Biochemist: The target is the regulatory protein RecX from Bacteroidales, possibly just one domain of it: MGEYTEQRNRDFMAAYRREMRAMFAKGEEMNVERIIARVVEQEAPGYYVSYRYARRAVGDLMERGVIDRYDGGLRRHSRRDMMIEIGRKCAERMRERGMGLGQALTDVLVSERASSFFMTRAYARQLFYRMGKNRKIK

The starting minibinder is: DKIKEELRFEIIVLIFFLIVRLTGSKSVDLKFLQKVYKKLEKSSEKELESYIEELREALSKNDAELLIKVIKEILK

Co-folded model of the target and the binder:
Amino acid sequence: MGEYTEQRNRDFMAAYRREMRAMFAKGEEMNVERIIARVVEQEAPGYYVSYRYARRAVGDLMERGVIDRYDGGLRRHSRRDMMIEIGRKCAERMRERGMGLGQALTDVLVSERASSFFMTRAYARQLFYRMGKNRKIK
Amino acid sequence: DKIKEELRFEIIVLIFFLIVRLTGSKSVDLKFLQKVYKKLEKSSEKELESYIEELREALSKNDAELLIKVIKEILK
Repeated sequence: MGEYTEQRNRDFMAAYRREMRAMFAKGEEMNVERIIARVVEQEAPGYYVSYRYARRAVGDLMERGVIDRYDGGLRRHSRRDMMIEIGRKCAERMRERGMGLGQALTDVLVSERASSFFMTRAYARQLFYRMGKNRKIK
Repeated sequence: DKIKEELRFEIIVLIFFLIVRLTGSKSVDLKFLQKVYKKLEKSSEKELESYIEELREALSKNDAELLIKVIKEILK
């Protein structure tokens, strides 16, 4: 549980540093909120969730018909939004390749990049301010 | 040469983080950061590594005086 959150935070801060570098090189004003706004919308390397949790959450969403709805885009601010995105990718695999949910979910979690980090700007701001605190690594 | 460029950018990143944290500002003047970067173009790899070490210490300790000292050394 904490391992996935720690990896997401590390990946987010790495993206933050890359964005800062790009903005500085272009001569753009370096502003905390502007950087956060850009990074929060970037693709993430993966989904930071366990198979066990995702299997239960996606299964519940499919039972309730949420994955199959035609509603518009996700705001990508929450764990629920992340699970819906995962579920849609799973449903596509199940429909097009005949995979079962377990096989589809494993494939999504191993191979897909996420459309974002699925965090709010408020959380990203808190993470930014924690970045300068050295945490003793075991 | 590419190594020095990475070190210079790391110094800019650290100065940005420190100024934001220590002053509560949401931004840092771009002309100031560009001035620092221009001076860093004249620094040796050893000097750049020393600045990074000091800036990381300042960040760890929230040490405004060490930040100011390092900036003055760079701009000297």

Structural biologist: Every structure and every effect on binding discussed here is computed rather than measured.

Biochemist: How does the first step, Glu10→Asp/Val20→Glu in the binder, affect the bound state?

Structural biologist: It is predicted to be destabilised, so the starting design remains the running best. Asp10 keeps the salt bridge to target Arg17. Glu20 hydrogen-bonds to target Tyr129 but gives up valine's contact with target Phe128. A charge may suit that hydrophobic patch poorly, though the two replacements aren't separated.

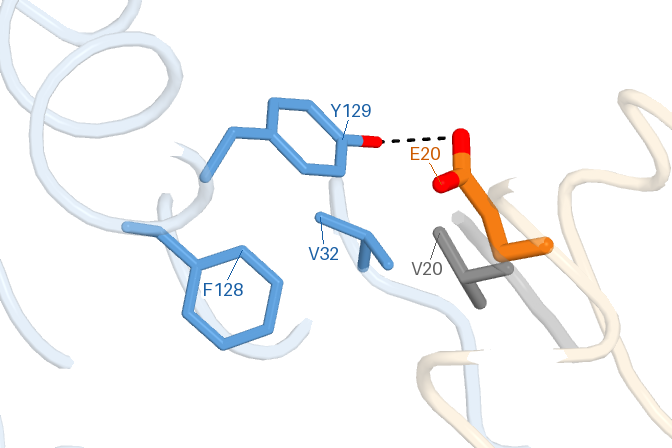
Val20→Glu, with the old side chain gray, the new one orange, and target Val32, Phe128 and Tyr129 blue. Only one of the repeated predictions is pictured each time, with dashes for its possible hydrogen bonds; only those that persist from model to model count as bonds in the text.

Biochemist: Would the binder bind better or worse after Phe17→Thr/Ser60→Ala?

Structural biologist: Better, by prediction, and both are carried forward. Phe17 lies against target Tyr16, Met20 and Phe128, whereas threonine only grazes that methionine. Ala60 brushes target Gly132 and Arg135, where serine has no lasting contact. These sparse contacts don't explain the gain.

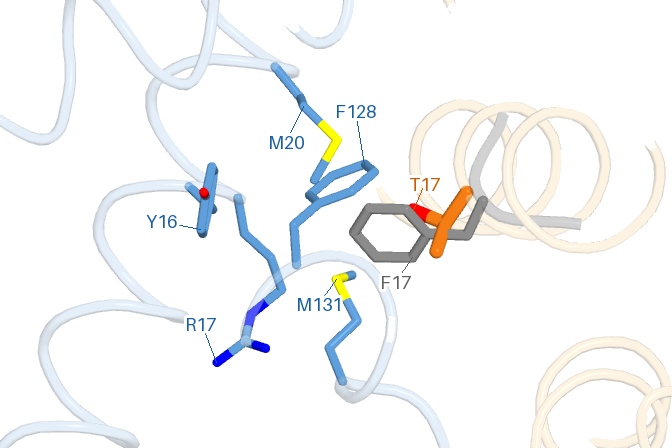
Phe17→Thr beside target Tyr16, Met20 and Phe128.

Biochemist: Is Thr17→Asn bad news for binding?

Structural biologist: Yes, predicted binding suffers, so threonine stays. Asparagine rests against target Phe128 instead of brushing target Met20. Its amide, more polar than threonine's side chain, may be less comfortable among these nonpolar neighbours.

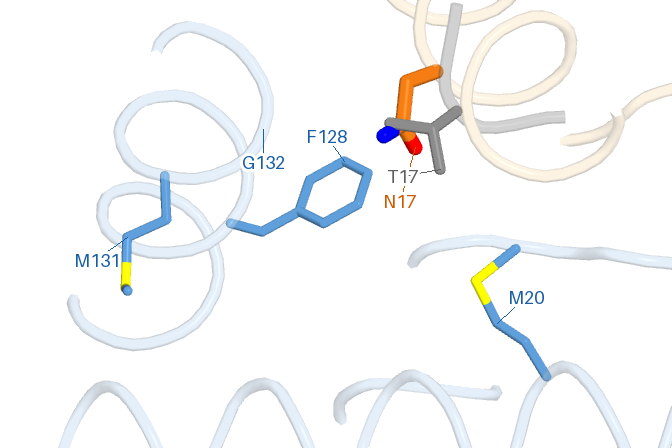
Thr17→Asn with target Met20, Phe128, Met131 and Gly132.

Biochemist: How would you characterise the impact of Gln34→Met/Leu59→Tyr on the bound state?

Structural biologist: The modelled complex is greatly destabilised, and the pair is dropped. Met34 meets target Phe24 as glutamine does. Tyr59 keeps leucine's contact with target Gly132, reaches target Lys133 and hydrogen-bonds to the backbone of target Tyr129. However, the binder shifts and its Leu33 leaves target Phe24, perhaps to make room for the tyrosine.

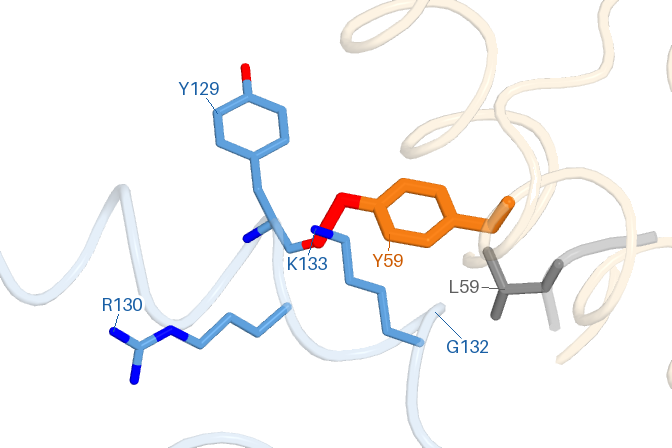
Leu59→Tyr near target Tyr129, Arg130, Gly132 and Lys133.

Biochemist: Is binding better or worse with Asn62→Gly?

Structural biologist: Neither, it is expected to be similar, and the running best stands. Neither residue at this loop position makes lasting contact with the target.

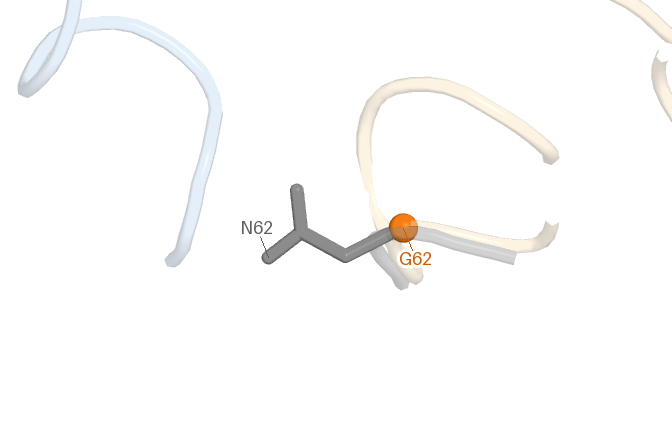
Asn62→Gly, with no target residue near enough to draw.

Biochemist: Does Val28→Trp hurt binding?

Structural biologist: Yes, computed binding weakens, so valine stays. This loop residue pairs with target Met30 through a backbone hydrogen bond, which survives. Tryptophan adds no contact, while binder Phe16 loses target Ile35, suggesting that the extra bulk disturbs packing indirectly.

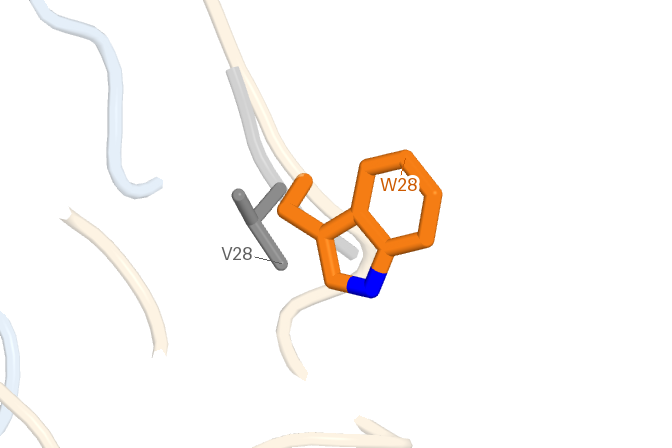
Val28→Trp, shown without any target residues.

Biochemist: What does Phe9→Tyr do to the bound state?

Structural biologist: It is essentially unaltered in the prediction, and Phe9 is retained. Either ring reaches from the binder's first helix to target Arg21, Phe24 and Ala25, so the hydroxyl appears to add little.

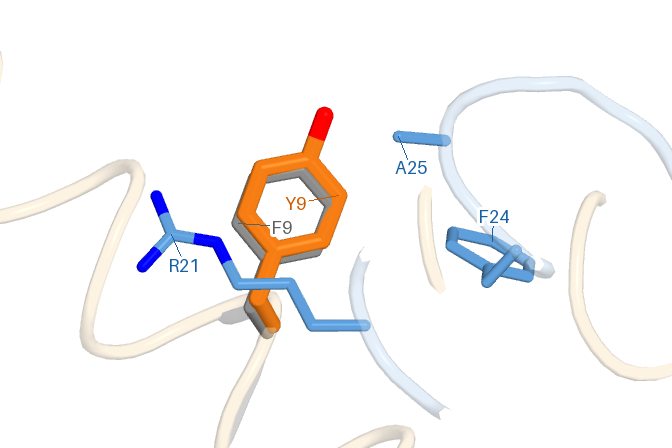
Phe9→Tyr against target Arg21, Phe24 and Ala25.

Biochemist: Would the binder bind better or worse after Phe9→Ile/Val20→Met?

Structural biologist: Worse, according to the prediction, so neither is kept. Ile9 holds target Arg21 and Phe24 but loses Ala25, while binder Met20 holds target Phe128 but loses Val32. Both remain hydrophobic, so shape probably matters, though either could be responsible.

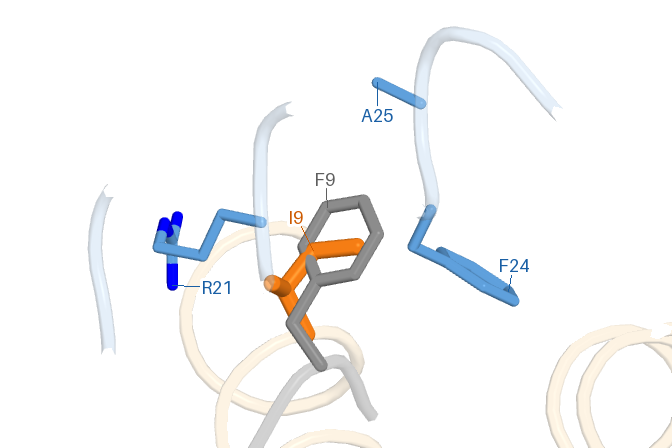
Phe9→Ile against target Arg21, Phe24 and Ala25.

Biochemist: Is Lys26→Asn/Ala60→Val bad news for binding?

Structural biologist: No, the prediction is neutral, leaving the running best unchanged. In the loop, Asn26 loses lysine's contact with target Glu33 but preserves the backbone hydrogen bond to target Val32, which needs no particular side chain. Val60 gives up only alanine's faint contacts.

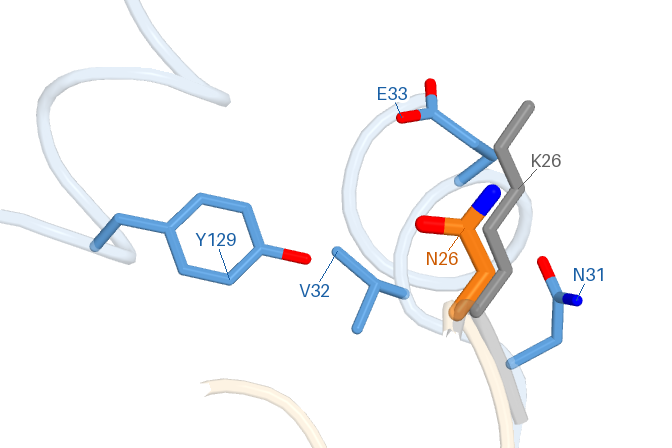
Lys26→Asn near target Asn31, Val32, Glu33 and Tyr129.

Biochemist: How does the bound state respond to Gln34→Met/Leu59→Phe?

Structural biologist: It is predicted to be destabilised, and the pair is discarded. Met34 again meets target Phe24, and Phe59 touches target Met131 as well as Gly132. The earlier tyrosine version differs only by a hydroxyl and fares far worse than the running best, so that group seems to add a penalty. The remaining loss could come from either position.

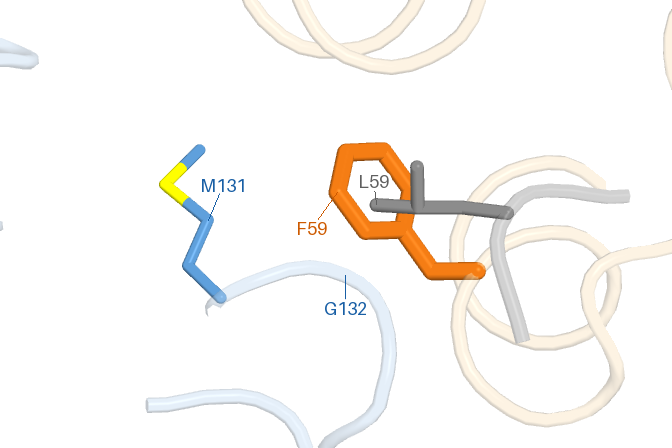
Leu59→Phe beside target Met131 and Gly132.

Biochemist: Better or worse with Leu59→Met alone?

Structural biologist: Better, as computed, and it joins the running best. Leucine in this third-helix position touches target Gly132, whereas methionine has no persistent target contact. Elsewhere, binder Phe16 and Thr17 gain packing and a hydrogen bond, respectively, with target Tyr16, and binder Arg21 reaches target Gly132. The flexible methionine may let the first helix settle more closely.

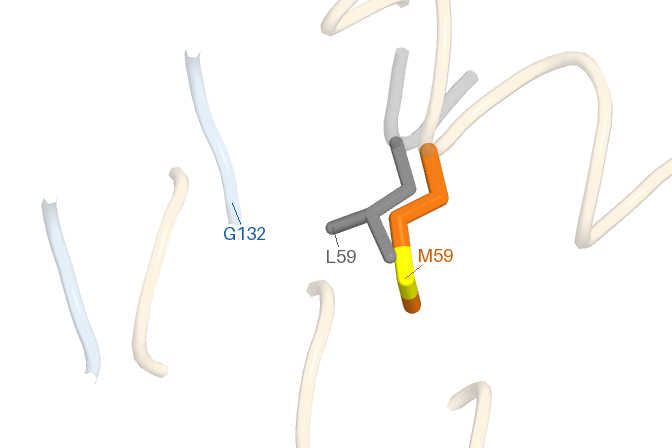
Leu59→Met near target Gly132.

Biochemist: Does binding suffer with Arg21→Ile/Asn62→Gly in the binder?

Structural biologist: No, modelled binding is about the same, and neither is adopted. Isoleucine loses arginine's hydrogen bond to the backbone of target Phe128 but adds target Tyr129 to its packing partners, which may compensate. Gly62 loses only a glancing contact with target Gly132.

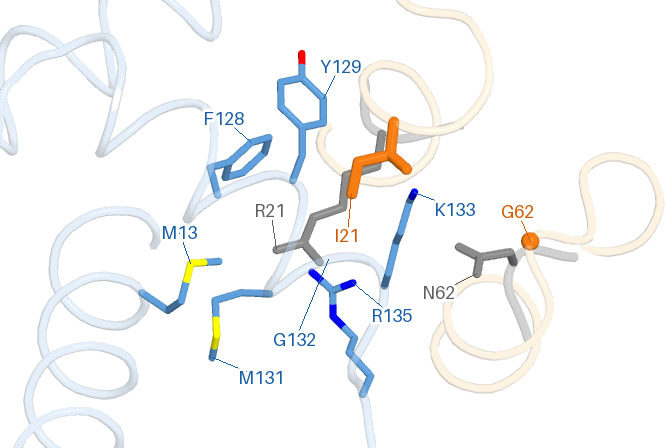
Arg21→Ile/Asn62→Gly with target residues including Phe128, Tyr129 and Gly132.

Biochemist: What is the impact of Glu6→Arg/Leu33→Tyr on the bound state?

Structural biologist: It is strongly destabilised in the prediction, so both are rejected. Arg6 replaces a salt bridge to target Arg21 with a like charge that hardly reaches it. Tyr33 keeps leucine's partners, target Phe24 and Met30, but binder Val28 loses its backbone bond to the latter. Charge reversal, crowding or both could account for this.

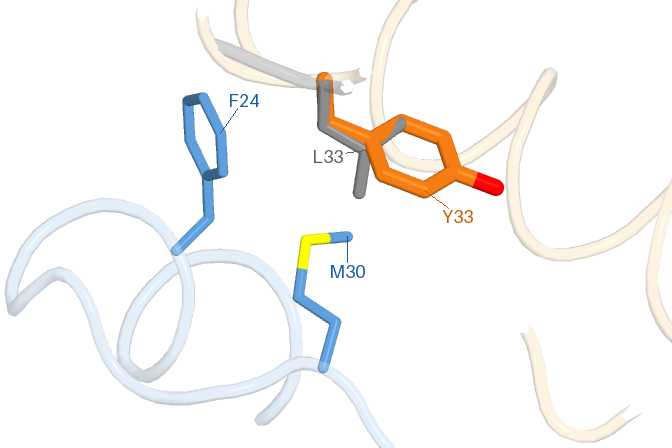
Leu33→Tyr against target Phe24 and Met30.

Biochemist: Would the binder do better or worse after Leu30→Met/Ala60→Ser?

Structural biologist: Worse is the prediction, so the running best holds. The new methionine keeps target Phe24, Gly27 and Met30 and adds Glu28, while position 60 still only skims the target. Binder Phe16 and Thr17 both lose target Tyr16, which may outweigh the gains, though neither replacement can be singled out.

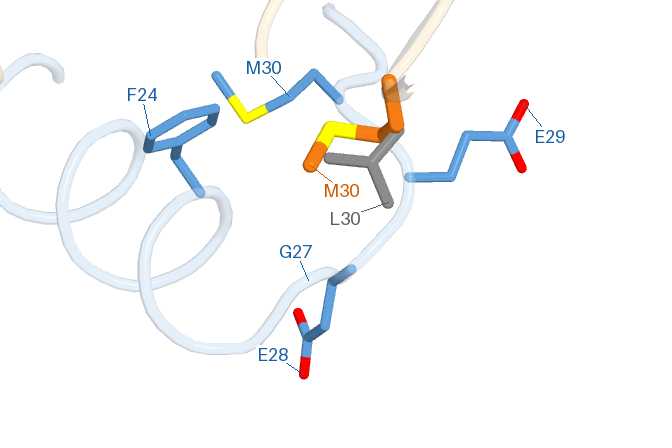
Binder Leu30→Met with target Phe24, Gly27, Glu28 and Met30.

Biochemist: Frankly, is Glu6→Tyr/Ser27→Trp bad news?

Structural biologist: Yes, predicted binding falls sharply, and neither is kept. Tyr6 cannot form glutamate's salt bridge with target Arg21, and Trp27 in the loop merely keeps serine's contact with target Asn31. Binder Phe16 also loses target Tyr16. The missing charge pair is a plausible cause, but tryptophan's bulk may contribute.

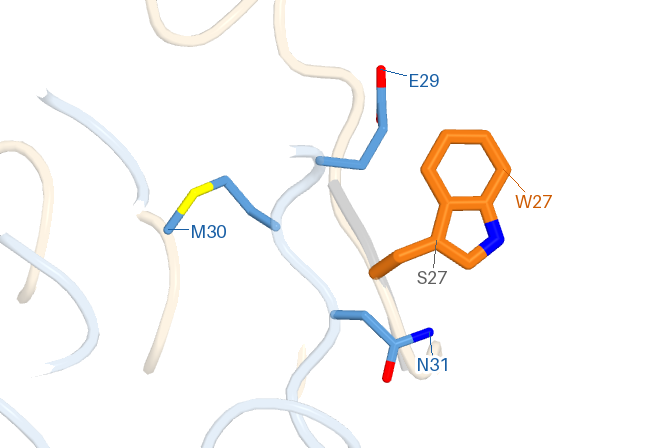
Ser27→Trp beside target Glu29, Met30 and Asn31.

Biochemist: How would you characterise the bound state after Ile12→Thr/Gln34→Asn?

Structural biologist: It is computed to be much less stable, so the pair is dropped. Both positions still touch target Phe24, and binder Phe9 loses target Ala25. Smaller, more polar side chains may cover the target's ring less well, but the contacts hardly explain so large a loss.

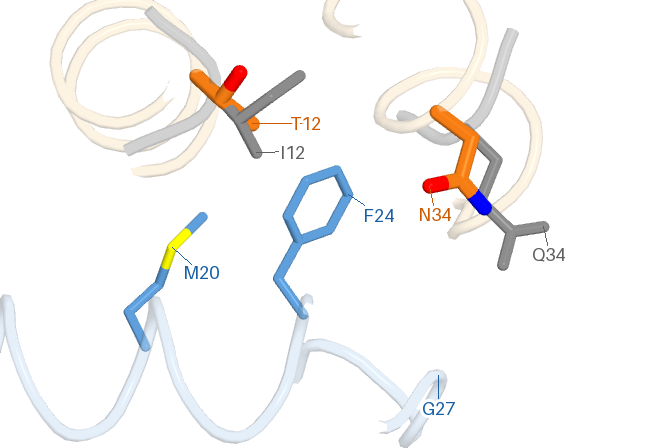
Ile12→Thr/Gln34→Asn with target Met20, Phe24 and Gly27.

Biochemist: Is binding better or worse after Glu6→Trp/Ile12→Trp?

Structural biologist: Far worse, as modelled, and the running best stands. Trp6 loses the salt bridge and makes no lasting contact. Trp12 spreads from target Phe24 onto Met20 and Met30, while binder Phe9 loses target Phe24 and Ala25. One ring may be displacing another, although this step doesn't separate that from the lost charge.

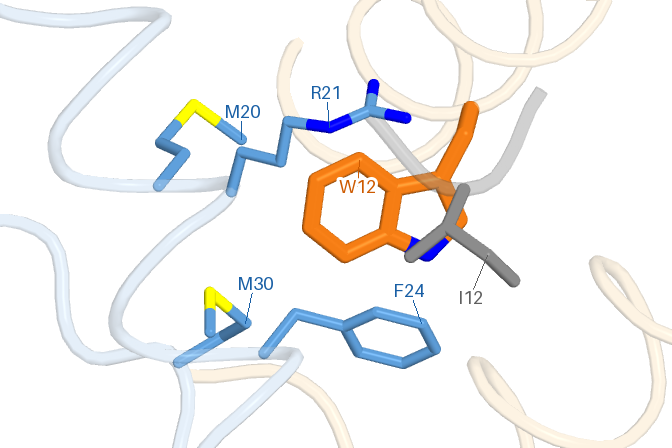
Ile12→Trp among target Met20, Arg21, Phe24 and Met30.

Biochemist: Is Glu10→Asp/Gln34→Arg bad news for binding?

Structural biologist: No, good news: predicted binding rises, and both are kept. Glu10 has no stable contact in the running best, whereas Asp10 forms a salt bridge with target Arg17, which binder Glu6 and Phe9 now engage too. Arg34 lies against target Phe24, as glutamine does. The acids gathering around the target's arginine may explain the gain, but neither replacement appears alone.

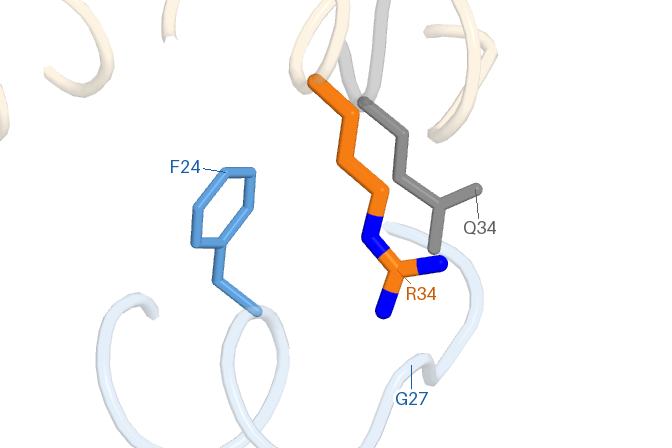
Gln34→Arg beside target Phe24 and Gly27.

Biochemist: Which design is best overall?

Structural biologist: The one carrying Glu10→Asp/Phe17→Thr/Gln34→Arg/Leu59→Met/Ser60→Ala. It is predicted to bind far better than the start, with a confidently modelled interface: DKIKEELRFDIIVLIFTLIVRLTGSKSVDLKFLRKVYKKLEKSSEKELESYIEELREAMAKNDAELLIKVIKEILK

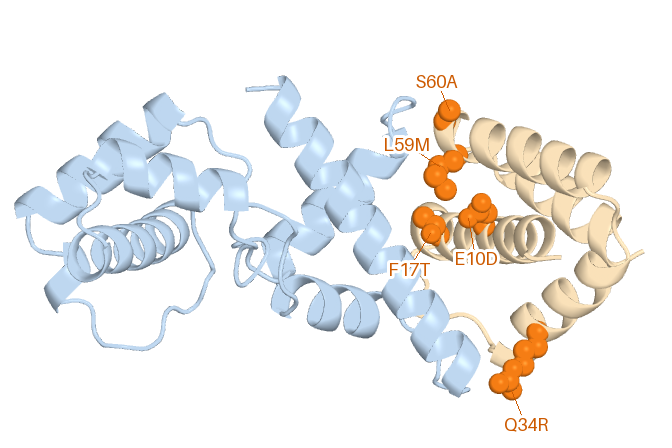
The final complex, with the target pale blue, the binder pale orange and side chains that differ from the start as orange spheres.

Biochemist: So what does this target want from a binder?

Structural biologist: The predictions favor acids at binder positions 6 and 10, facing target Arg17 and, for position 6, Arg21. Beside them they favor a hydrophobic face, with aromatic rings at 9 and 16 and compact valines at 13 and 20, covering target Tyr16, Met20, Phe24, Val32 and Phe128. Small, hydroxyl-bearing threonine suits position 17, and flexible methionine suits 59. Binder Leu30, Arg34 and Tyr37 pack around target Phe24, while the backbone at binder positions 26 and 28 pairs with target Val32 and Met30.

They disfavor asparagine at 17 and tryptophan at 28. Judging only from paired replacements, they also argue against removing the acid at 6, replacing Ile12 or Val20, or putting an aromatic ring at 59. Extra contacts from a larger side chain are no guarantee of better predicted binding.